# Fitting an antibody to a PPOX class enzyme

A glutamate projects from a helix of the target, a PPOX class putative F420-dependent enzyme from Chloroflexota, and the starting antibody Fv surrounds it with tyrosine, arginine and leucine. The rest of the site is largely helical too, with charged side chains lying close to a patch of leucine and proline.

Target sequence: MSLFNPDALALLQKPFIGRMAVVDFDGYPHSVPVWYMLDGDDLVITSFRDTRKVEYLRANPKGSIVVGGEDEVGIGYLIKGEFTVEDDLDWSWQRKITLLYEDPVTAEAHLAEWSQQPAVLIRLHPRKVVKVY

Starting antibody: VH: EVQLQESGPSLVKPSQTLSLTCSVTGDSISNGYWSWIRKFPGNKLEYMGYISFNGDTYYHPSLKSRISITRDTSKNQHYLQLSSVTTEDTATYYCANYALEYWGEGTLVTVSA VL: DIVLTQSPATLSVTPGDSVSLSCRASQSIKKLLHWYQQKSHESPRLLIKYASKLESGIPSRFSGSGSGTDFTLSINSVETEDFGMYFCQQRVSLPLTFGGGTKLEIK

In silico complex, binder last:
Amino acid sequence: MSLFNPDALALLQKPFIGRMAVVDFDGYPHSVPVWYMLDGDDLVITSFRDTRKVEYLRANPKGSIVVGGEDEVGIGYLIKGEFTVEDDLDWSWQRKITLLYEDPVTAEAHLAEWSQQPAVLIRLHPRKVVKVY
Amino acid sequence: EVQLQESGPSLVKPSQTLSLTCSVTGDSISNGYWSWIRKFPGNKLEYMGYISFNGDTYYHPSLKSRISITRDTSKNQHYLQLSSVTTEDTATYYCANYALEYWGEGTLVTVSA
Amino acid sequence: DIVLTQSPATLSVTPGDSVSLSCRASQSIKKLLHWYQQKSHESPRLLIKYASKLESGIPSRFSGSGSGTDFTLSINSVETEDFGMYFCQQRVSLPLTFGGGTKLEIK
């Protein structure tokens, strides 16, 4: 059973900038722009393993991603749920997501550089989807 | 797992259009970039071009006047058309993702009178 | 177009030998070089990404090195399943280009 209606799926399949929110160690929201991709009913994000958002998620997996609801994207969706973090050992997810947002030449140069550091796949397991505008 | 399969005629006459289909399973062609490559007799490989998730294309400059890559996202297929073929277009044709991690089985197309 | 020159064209070896295959680029491609294996009647198989990163499922006897214009694929203790064609491929600019290949054959 998908939490996404057809309009939400259509929006989420486009390479918009997502706004990821996680809880920092002091209990404040920590919000960052992210590149995302749908994988079935989940949203996936790549990150370097050794970043603050990954540290925060290991302490508290609850958070959200907002997509849309801005100037050129009128209607948006707030997707709440739990994040999991898993290794992206072959950088296959990092490559797949990067190619959605950058031209192939730029993406390849970045991937060659970025693959020198350990990467993780951050997966949002949706629990609630709220229309926003 | 991503799988790709080429299909189409194995024999094409000179001056006709070569038309091939790539069927993709295990991933959506609305994600990423999807490529055509060919291997000539004598083991020479040539990257022919791609179609992207949003329908943009890139074509090898030597083929640009004769090549067309299109897609049907509802069938999860992309297509190669190469017009005005000659015997020099005889090759094994492959489809693959842009990273060239996943290749189809390849299909030999012979151009002969 | 960036030209990749592979040498030798043919390399005849006995199983158990260790070998190195060369790929030279006509201009710097940094580390954006991939290596492929192709056996008879098969599709190309990705072995090495970005000059030195072993693809998942590829035996550890394969390794790659180099940057800039000079690259090497090494096979420690060749096994019978390793015979076939080997291609390098640059990914720094379009069109993507391949080397002419090295045939690894039994002596």
């Amino acid at each position: 059973m998908s939490l996404f209606n057809p309009d939400a799926l259509a929006l989420l399949q486009k390479p918009f900038i997502g706004r990821m929110a996680v809880v920092d160690f002091d209990g404040y929201p920590h919000s960052v722009p992210v590149w995302y991709m749908l994988d079935g009913d989940d949203l996936v994000i790549t990150s370097f393993r050794d970043t603050r958002k990954v540290e925060y998620l290991r302490a508290n997996p609850k958070g959200s991603i907002v997509v849309g609801g801005e100037d050129e994207v009128g209607i948006g969706y707030l997707i709440k749920g739990e994040f999991t973090v898993e290794d992206d050992l072959d950088w296959s997810w990092q490559r797949k997501i990067t190619l959605l947002y950058e031209d192939p030449v730029t993406a390849e140069a970045h991937l060659a550089e970025w693959s020198q550091q350990p990467a993780v796949l951050i997966r949002l397991h949706p629990r609630k989807v709220v229309k926003v505008y | 797992e991503v799988q790709l399969q080429e299909s189409g005629p194995s024999l094409v006459k000179p001056s006709q259009t070569l038309s091939l289909t790539c069927s993709v399973t295990g991933d959506s062609i609305s994600n990423g970039y999807w490529s055509w490559i060919r291997k000539f007799p004598g083991n020479k490989l040539e990257y022919m071009g791609y179609i992207s998730f949003n329908g943009d294309t890139y074509y090898h400059p030597s083929l640009k006047s004769r090549i067309s890559i299109t897609r049907d996202t509802s069938k999860n297929q992309h297509y190669l058309q190469l017009s005005s073929v000659t015997t020099e277009d005889t090759a094994t044709y492959y489809c693959a993702n842009y990273a060239l991690e996943y290749w189809g089985e390849g299909t030999l197309v012979t151009v002969s009178a | 177009d960036i030209v990749l020159t592979q040498s030798p064209a043919t390399l005849s070896v006995t199983p158990g030998d260790s070998v190195s295959l060369s790929c030279r680029a006509s201009q710097s491609i940094k580390k954006l070089l991939h290596w492929y294996q192709q056996k008879s009647h098969e599709s190309p198989r990705l072995l090495i990404k970005y000059a030195s990163k072993l693809e998942s499922g590829i035996p550890s006897r394969f390794s790659g090195s180099g940057s800039g214009t000079d690259f090497t694929l090494s096979i420690n203790s060749v096994e019978t399943e390793d015979f076939g064609m080997y291609f390098c491929q640059q990914r720094v600019s379009l069109p993507l280009t391949f080397g002419g290949g090295t045939k690894l054959e039994i002596k």

Every structure here is modelled, and every verdict on binding comes from a computed assessment of the interface, not from a measurement. Each variant is compared with the parent, meaning the best design so far. Antibody residues are marked heavy or light, and unmarked residues belong to the target. Numbering runs sequentially along each chain and follows no antibody scheme.

## The hydrophobic patch and the Glu108 helix

Q: What does heavy Y33E do in CDR-H1?

A: Predicted affinity falls sharply. In the parent, heavy Tyr33 rests against Leu99 and Pro104. The variant has no reliable bound model, so its contacts are unknown. A likely explanation is that a charged glutamate, which prefers water, is a poor replacement for a broad ring on this nonpolar surface. The tyrosine stays.

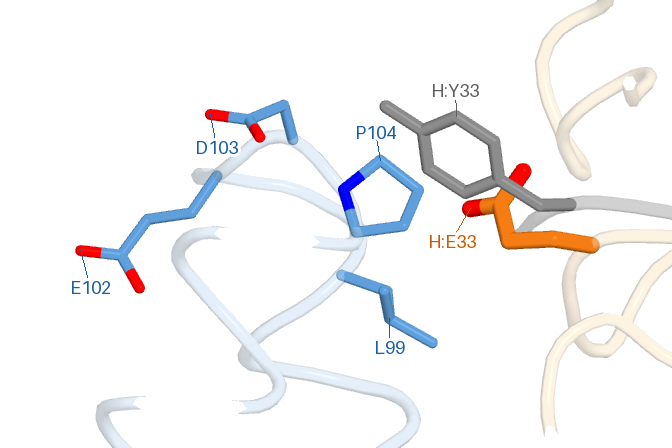
Heavy Y33E is shown near Leu99, Glu102, Asp103 and Pro104, with the old side chain in gray, the new one in orange and target residues in blue. Each close-up shows one of several predicted models, with close polar atoms joined by dashes; the text goes by what most predictions agree on, which may be fewer bonds.

Q: How do light Y50S in CDR-L2 and light R91K in CDR-L3 fare together?

A: The pair is expected to hurt badly and is dropped. In the parent, light Tyr50 hydrogen-bonds to Glu108 and lies along Glu108, Leu111 and Ala112, while light Arg91 forms a salt bridge with Glu108. The variant cannot be placed on the target with confidence. Shortening both side chains may loosen the hold on that glutamate, but neither substitution can be blamed individually.

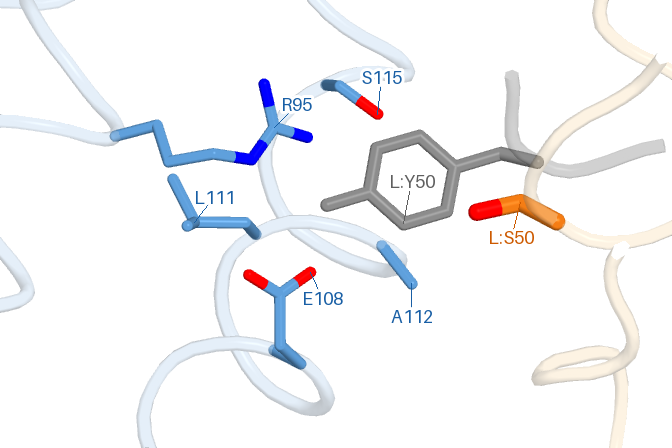
Light Y50S is shown with the target's Arg95, Glu108, Leu111, Ala112 and Ser115.

Q: What about light Y50T on its own?

A: Computed binding hardly moves, and the parent stays. Light Thr50 only grazes Ala112, giving up the tyrosine's hydrogen bond and packing. Light Leu32 gains contact with Ala109, while the heavy chain loses the salt bridge from heavy Asp27 to Lys96 and some packing against Met37 and Arg95. The contacts do not explain why these losses cost so little.

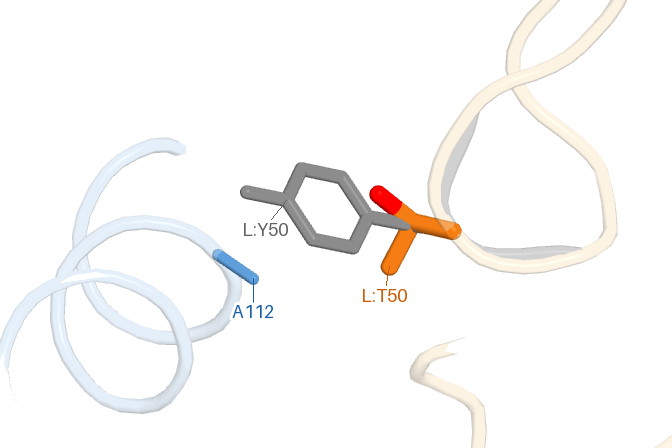
Light Y50T is shown beside Ala112, with the old antibody superimposed on the new pose.

Q: Does light L32V in CDR-L1 make a difference?

A: It is predicted to be harmless, but brings no gain and is not kept. Light Leu32 sits against Glu108 and Ala112, which the shorter valine scarcely reaches. Elsewhere, heavy Tyr98 meets Glu108 and light Ser56 meets Asp90, while light Glu55 comes close to the similarly charged Asp90. These shifts may roughly cancel.

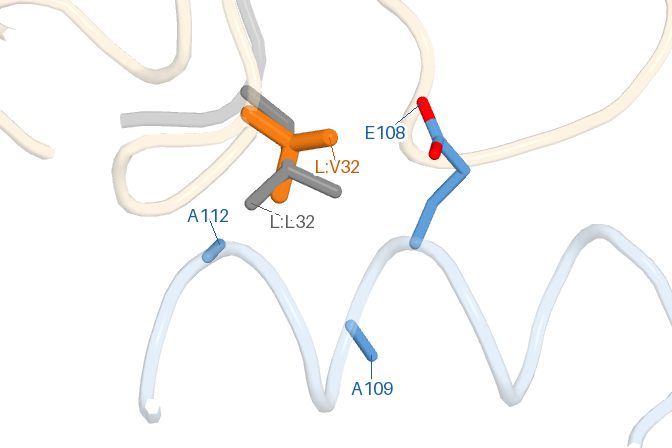
Light L32V appears alongside Glu108, Ala109 and Ala112.

## CDR-H1 and the Leu99 helix

Q: What happens with heavy Y33H?

A: Computed binding goes down steeply, leaving the parent in place. The packing of heavy Tyr33 against Leu99 and Pro104 gives way to a complex too uncertain to interpret. Histidine is aromatic, but smaller and more polar than tyrosine. Together with the glutamate result, this suggests that the position needs a large, mostly nonpolar face.

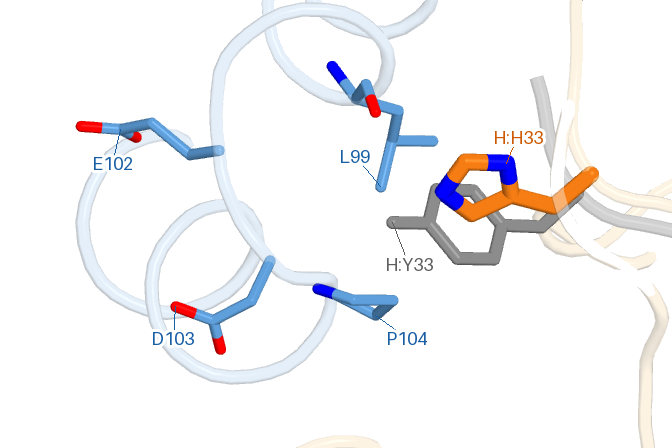
Heavy Y33H is drawn with Leu99, Glu102, Asp103 and Pro104.

Q: And next door, heavy G32D?

A: Predicted affinity rises, and this variant becomes the parent. Heavy Gly32 has no side chain and only brushes Leu100, whereas the aspartate forms a salt bridge with Arg95. A close approach between Arg95 and the likewise positive light Lys49 also disappears. A better balance of charge around the arginine is a plausible reason for the gain.

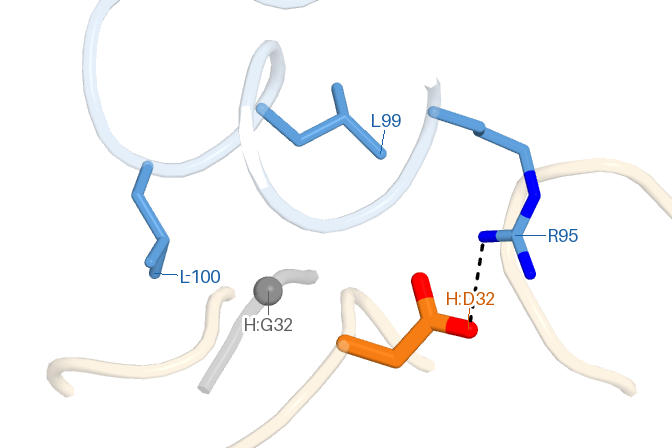
Heavy G32D is shown among Arg95, Leu99 and Leu100.

## The light chain loops

Q: How does light E55H in CDR-L2 turn out?

A: It is expected to help and is carried forward. Light Glu55 has no consistent contact with the target, but the histidine hydrogen-bonds to Asp90, a loop residue. Nearby, light Lys49 gains a salt bridge to Asp90, and light Ser56 gains a backbone hydrogen bond to it. Replacing a negative charge with a hydrogen-bond donor probably lets CDR-L2 settle against this acidic spot.

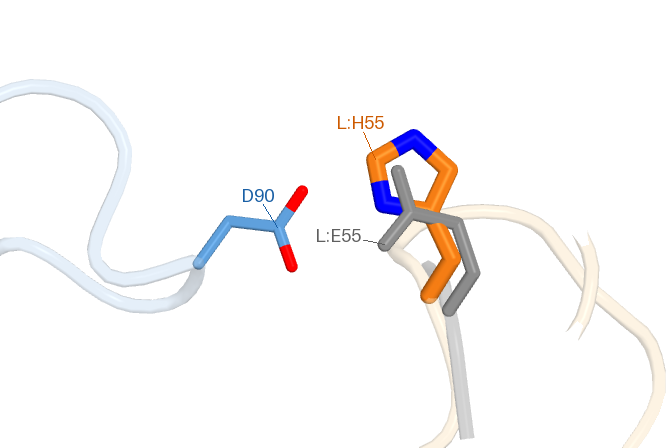
Light E55H is shown next to the target's Asp90.

Q: What does light Y50A do in this parent?

A: It is predicted to be very harmful, so the tyrosine remains. Alanine loses the hydrogen bond to Glu108 and the packing along that helix, retaining only a faint touch on Ala112. Light Leu32 shifts from Glu108 and Ala112 to Ala109, and light Lys49 loses its salt bridge with Asp90. Because threonine is tolerated in the earlier parent, the missing ring cannot be the whole story. Alanine's still smaller size or the changed background may matter.

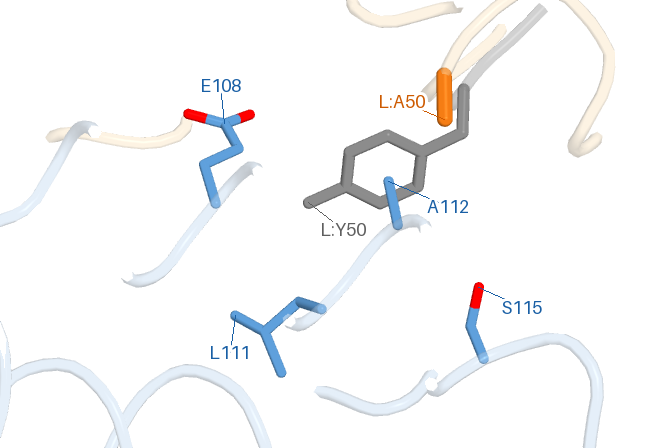
Light Y50A appears with Glu108, Leu111, Ala112 and Ser115.

Q: Where does light K53T, also in CDR-L2, leave the design?

A: Predicted affinity holds about level, and the substitution is not adopted. In this parent, light Lys53 merely skims Ser115 and Gln116. The threonine nestles against Trp91, and light Ser56 adds a hydrogen bond to Asp90. The position seems able to take either side chain, and the added contacts bring no clear benefit.

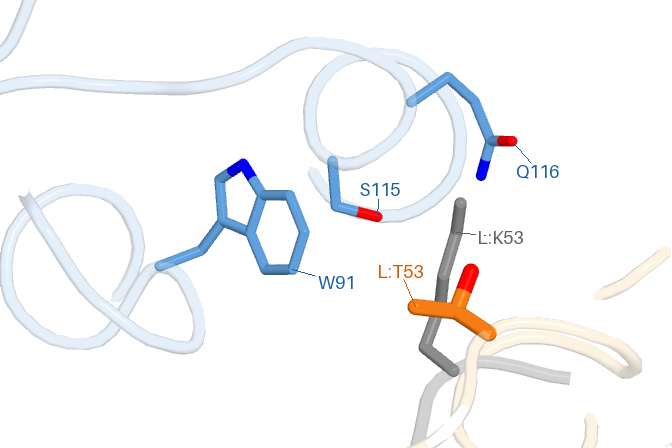
Light K53T is drawn with Trp91, Ser115 and Gln116.

Q: What is the effect of light R91S in CDR-L3?

A: Computed binding is essentially unchanged, so the parent keeps its arginine. Serine still touches Glu108 and replaces the salt bridge with a hydrogen bond, which may be enough here. Elsewhere, heavy Asp32 loses its salt bridge to Arg95, and heavy Ala99 loses contact with that arginine. Light Lys49 lets go of the Asp90 backbone and moves against Arg95, while light Tyr50 reaches Ser115. The contacts do not reveal why this rearrangement is tolerated.

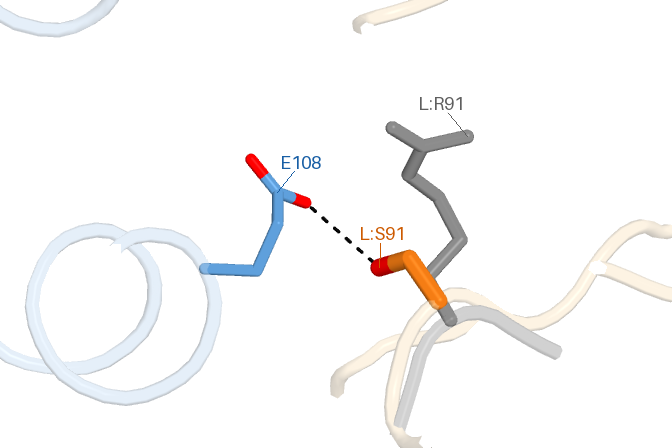
Light R91S is shown beside the target's Glu108.

## The heavy chain around Leu100

Q: What comes of heavy F53N in CDR-H2?

A: Computed binding goes up, making this the new parent. Heavy Phe53 leans on Leu100. The asparagine preserves that contact and adds a hydrogen bond to the backbone of Leu99, while heavy Asp32 gains packing against Lys96. Even a nonpolar patch has polar backbone groups, and the gain may come from an amide engaging one that a phenyl ring cannot.

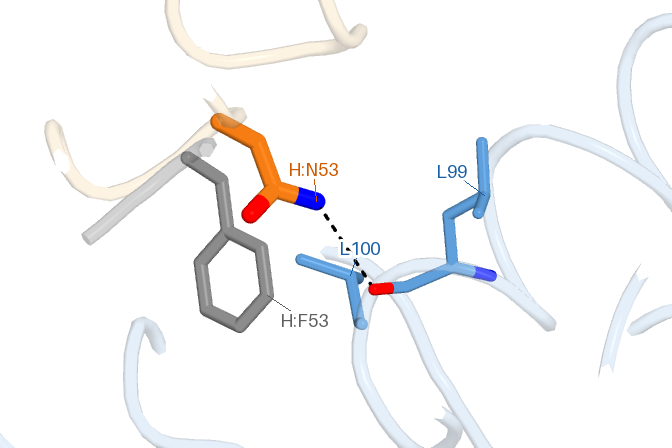
Heavy F53N appears with Leu99 and Leu100.

Q: How does heavy D32F compare?

A: Predicted affinity falls a long way, and the aspartate is retained. Both side chains lie against Lys96, but the variant loses the hydrogen bonds from heavy Asn53 to the Leu99 backbone and from heavy Glu101 to Ser92. With glycine workable and aspartate better, the bulky ring may be pushing neighboring loops out of position. It also removes a negative charge from beside a basic stretch of the target.

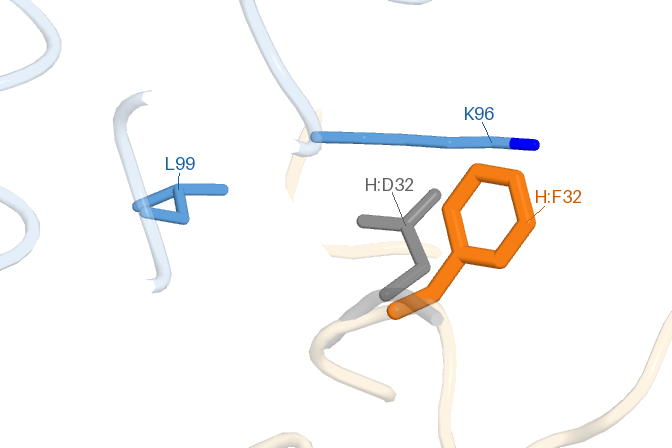
Heavy D32F is shown near Lys96 and Leu99.

## Around Ala112 and CDR-H3

Q: What does the larger ring of light Y50W do?

A: It is expected neither to help nor to hurt, and the parent stands. Like tyrosine, tryptophan hydrogen-bonds to Glu108 and covers Leu111 and Ala112. Its packing extends to Trp91 and Ser115 but no longer includes Glu108, and light Lys49 loses its salt bridge with Asp90. The gains and losses may offset each other.

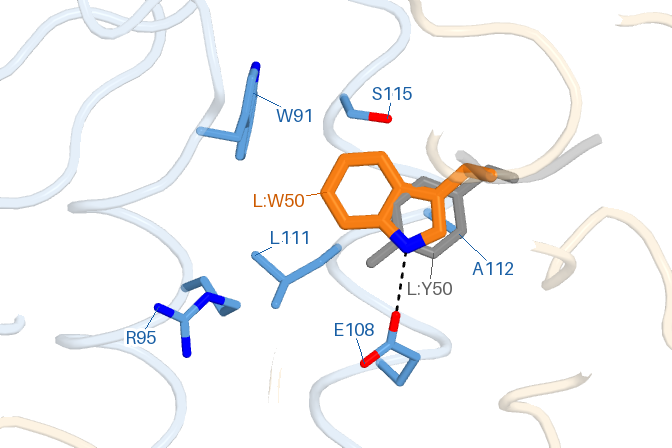
Light Y50W is drawn with Trp91, Arg95, Glu108, Leu111, Ala112 and Ser115.

Q: What happens when heavy A99G in CDR-H3 accompanies light L32I in CDR-L1?

A: The combination is predicted to be helpful, and both substitutions are kept. Heavy Ala99 presses against Arg95, which the glycine hardly reaches. Light Ile32 meets Glu108 and Ala112 just as the leucine does. Light Tyr50 gains contact with Ser115, but light Lys49 loses its Asp90 salt bridge and heavy Asp27 approaches the like-charged Asp39. These contacts offer no clear explanation, and neither substitution can take the credit alone.

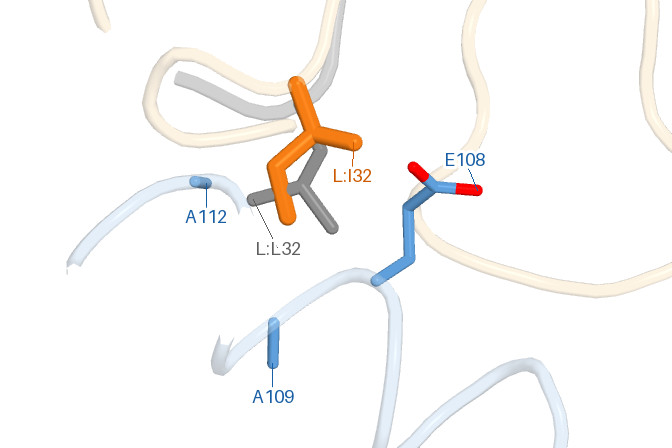
Light L32I is shown with Glu108, Ala109 and Ala112.

## The whole interface

That last variant is the best overall. It carries heavy G32D, F53N and A99G together with light L32I and E55H. Its interface is modelled with confidence, and its predicted binding is far better than that of the starting antibody.

Final antibody: VH: EVQLQESGPSLVKPSQTLSLTCSVTGDSISNDYWSWIRKFPGNKLEYMGYISNNGDTYYHPSLKSRISITRDTSKNQHYLQLSSVTTEDTATYYCANYGLEYWGEGTLVTVSA VL: DIVLTQSPATLSVTPGDSVSLSCRASQSIKKILHWYQQKSHESPRLLIKYASKLHSGIPSRFSGSGSGTDFTLSINSVETEDFGMYFCQQRVSLPLTFGGGTKLEIK

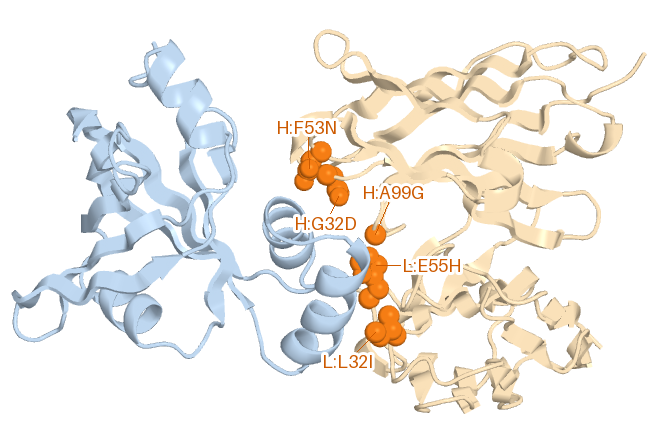
The final complex is shown with the target in pale blue, the antibody in pale orange and the side chains that differ from the start as orange spheres.

On the heavy chain, the predictions favor tyrosine at position 33 to cover Leu99 and Pro104, and asparagine at 53 to reach the Leu99 backbone while touching Leu100. They also favor acidic partners for Arg95 and Lys96, with heavy Asp32 joining heavy Asp27 and heavy Glu101.

On the light chain, they favor hydrogen-bond donors around Asp90, notably histidine at 55. Along the Glu108 helix there is some latitude: light 50 accepts tyrosine, tryptophan or, in the starting background, threonine. Light 91 accepts arginine or serine, and light 32 accommodates branched nonpolar side chains.

The predictions argue against glutamate or histidine at heavy 33, a bulky phenylalanine at heavy 32 and an acid at light 55. They also disfavor alanine at light 50, as well as serine there combined with lysine at light 91.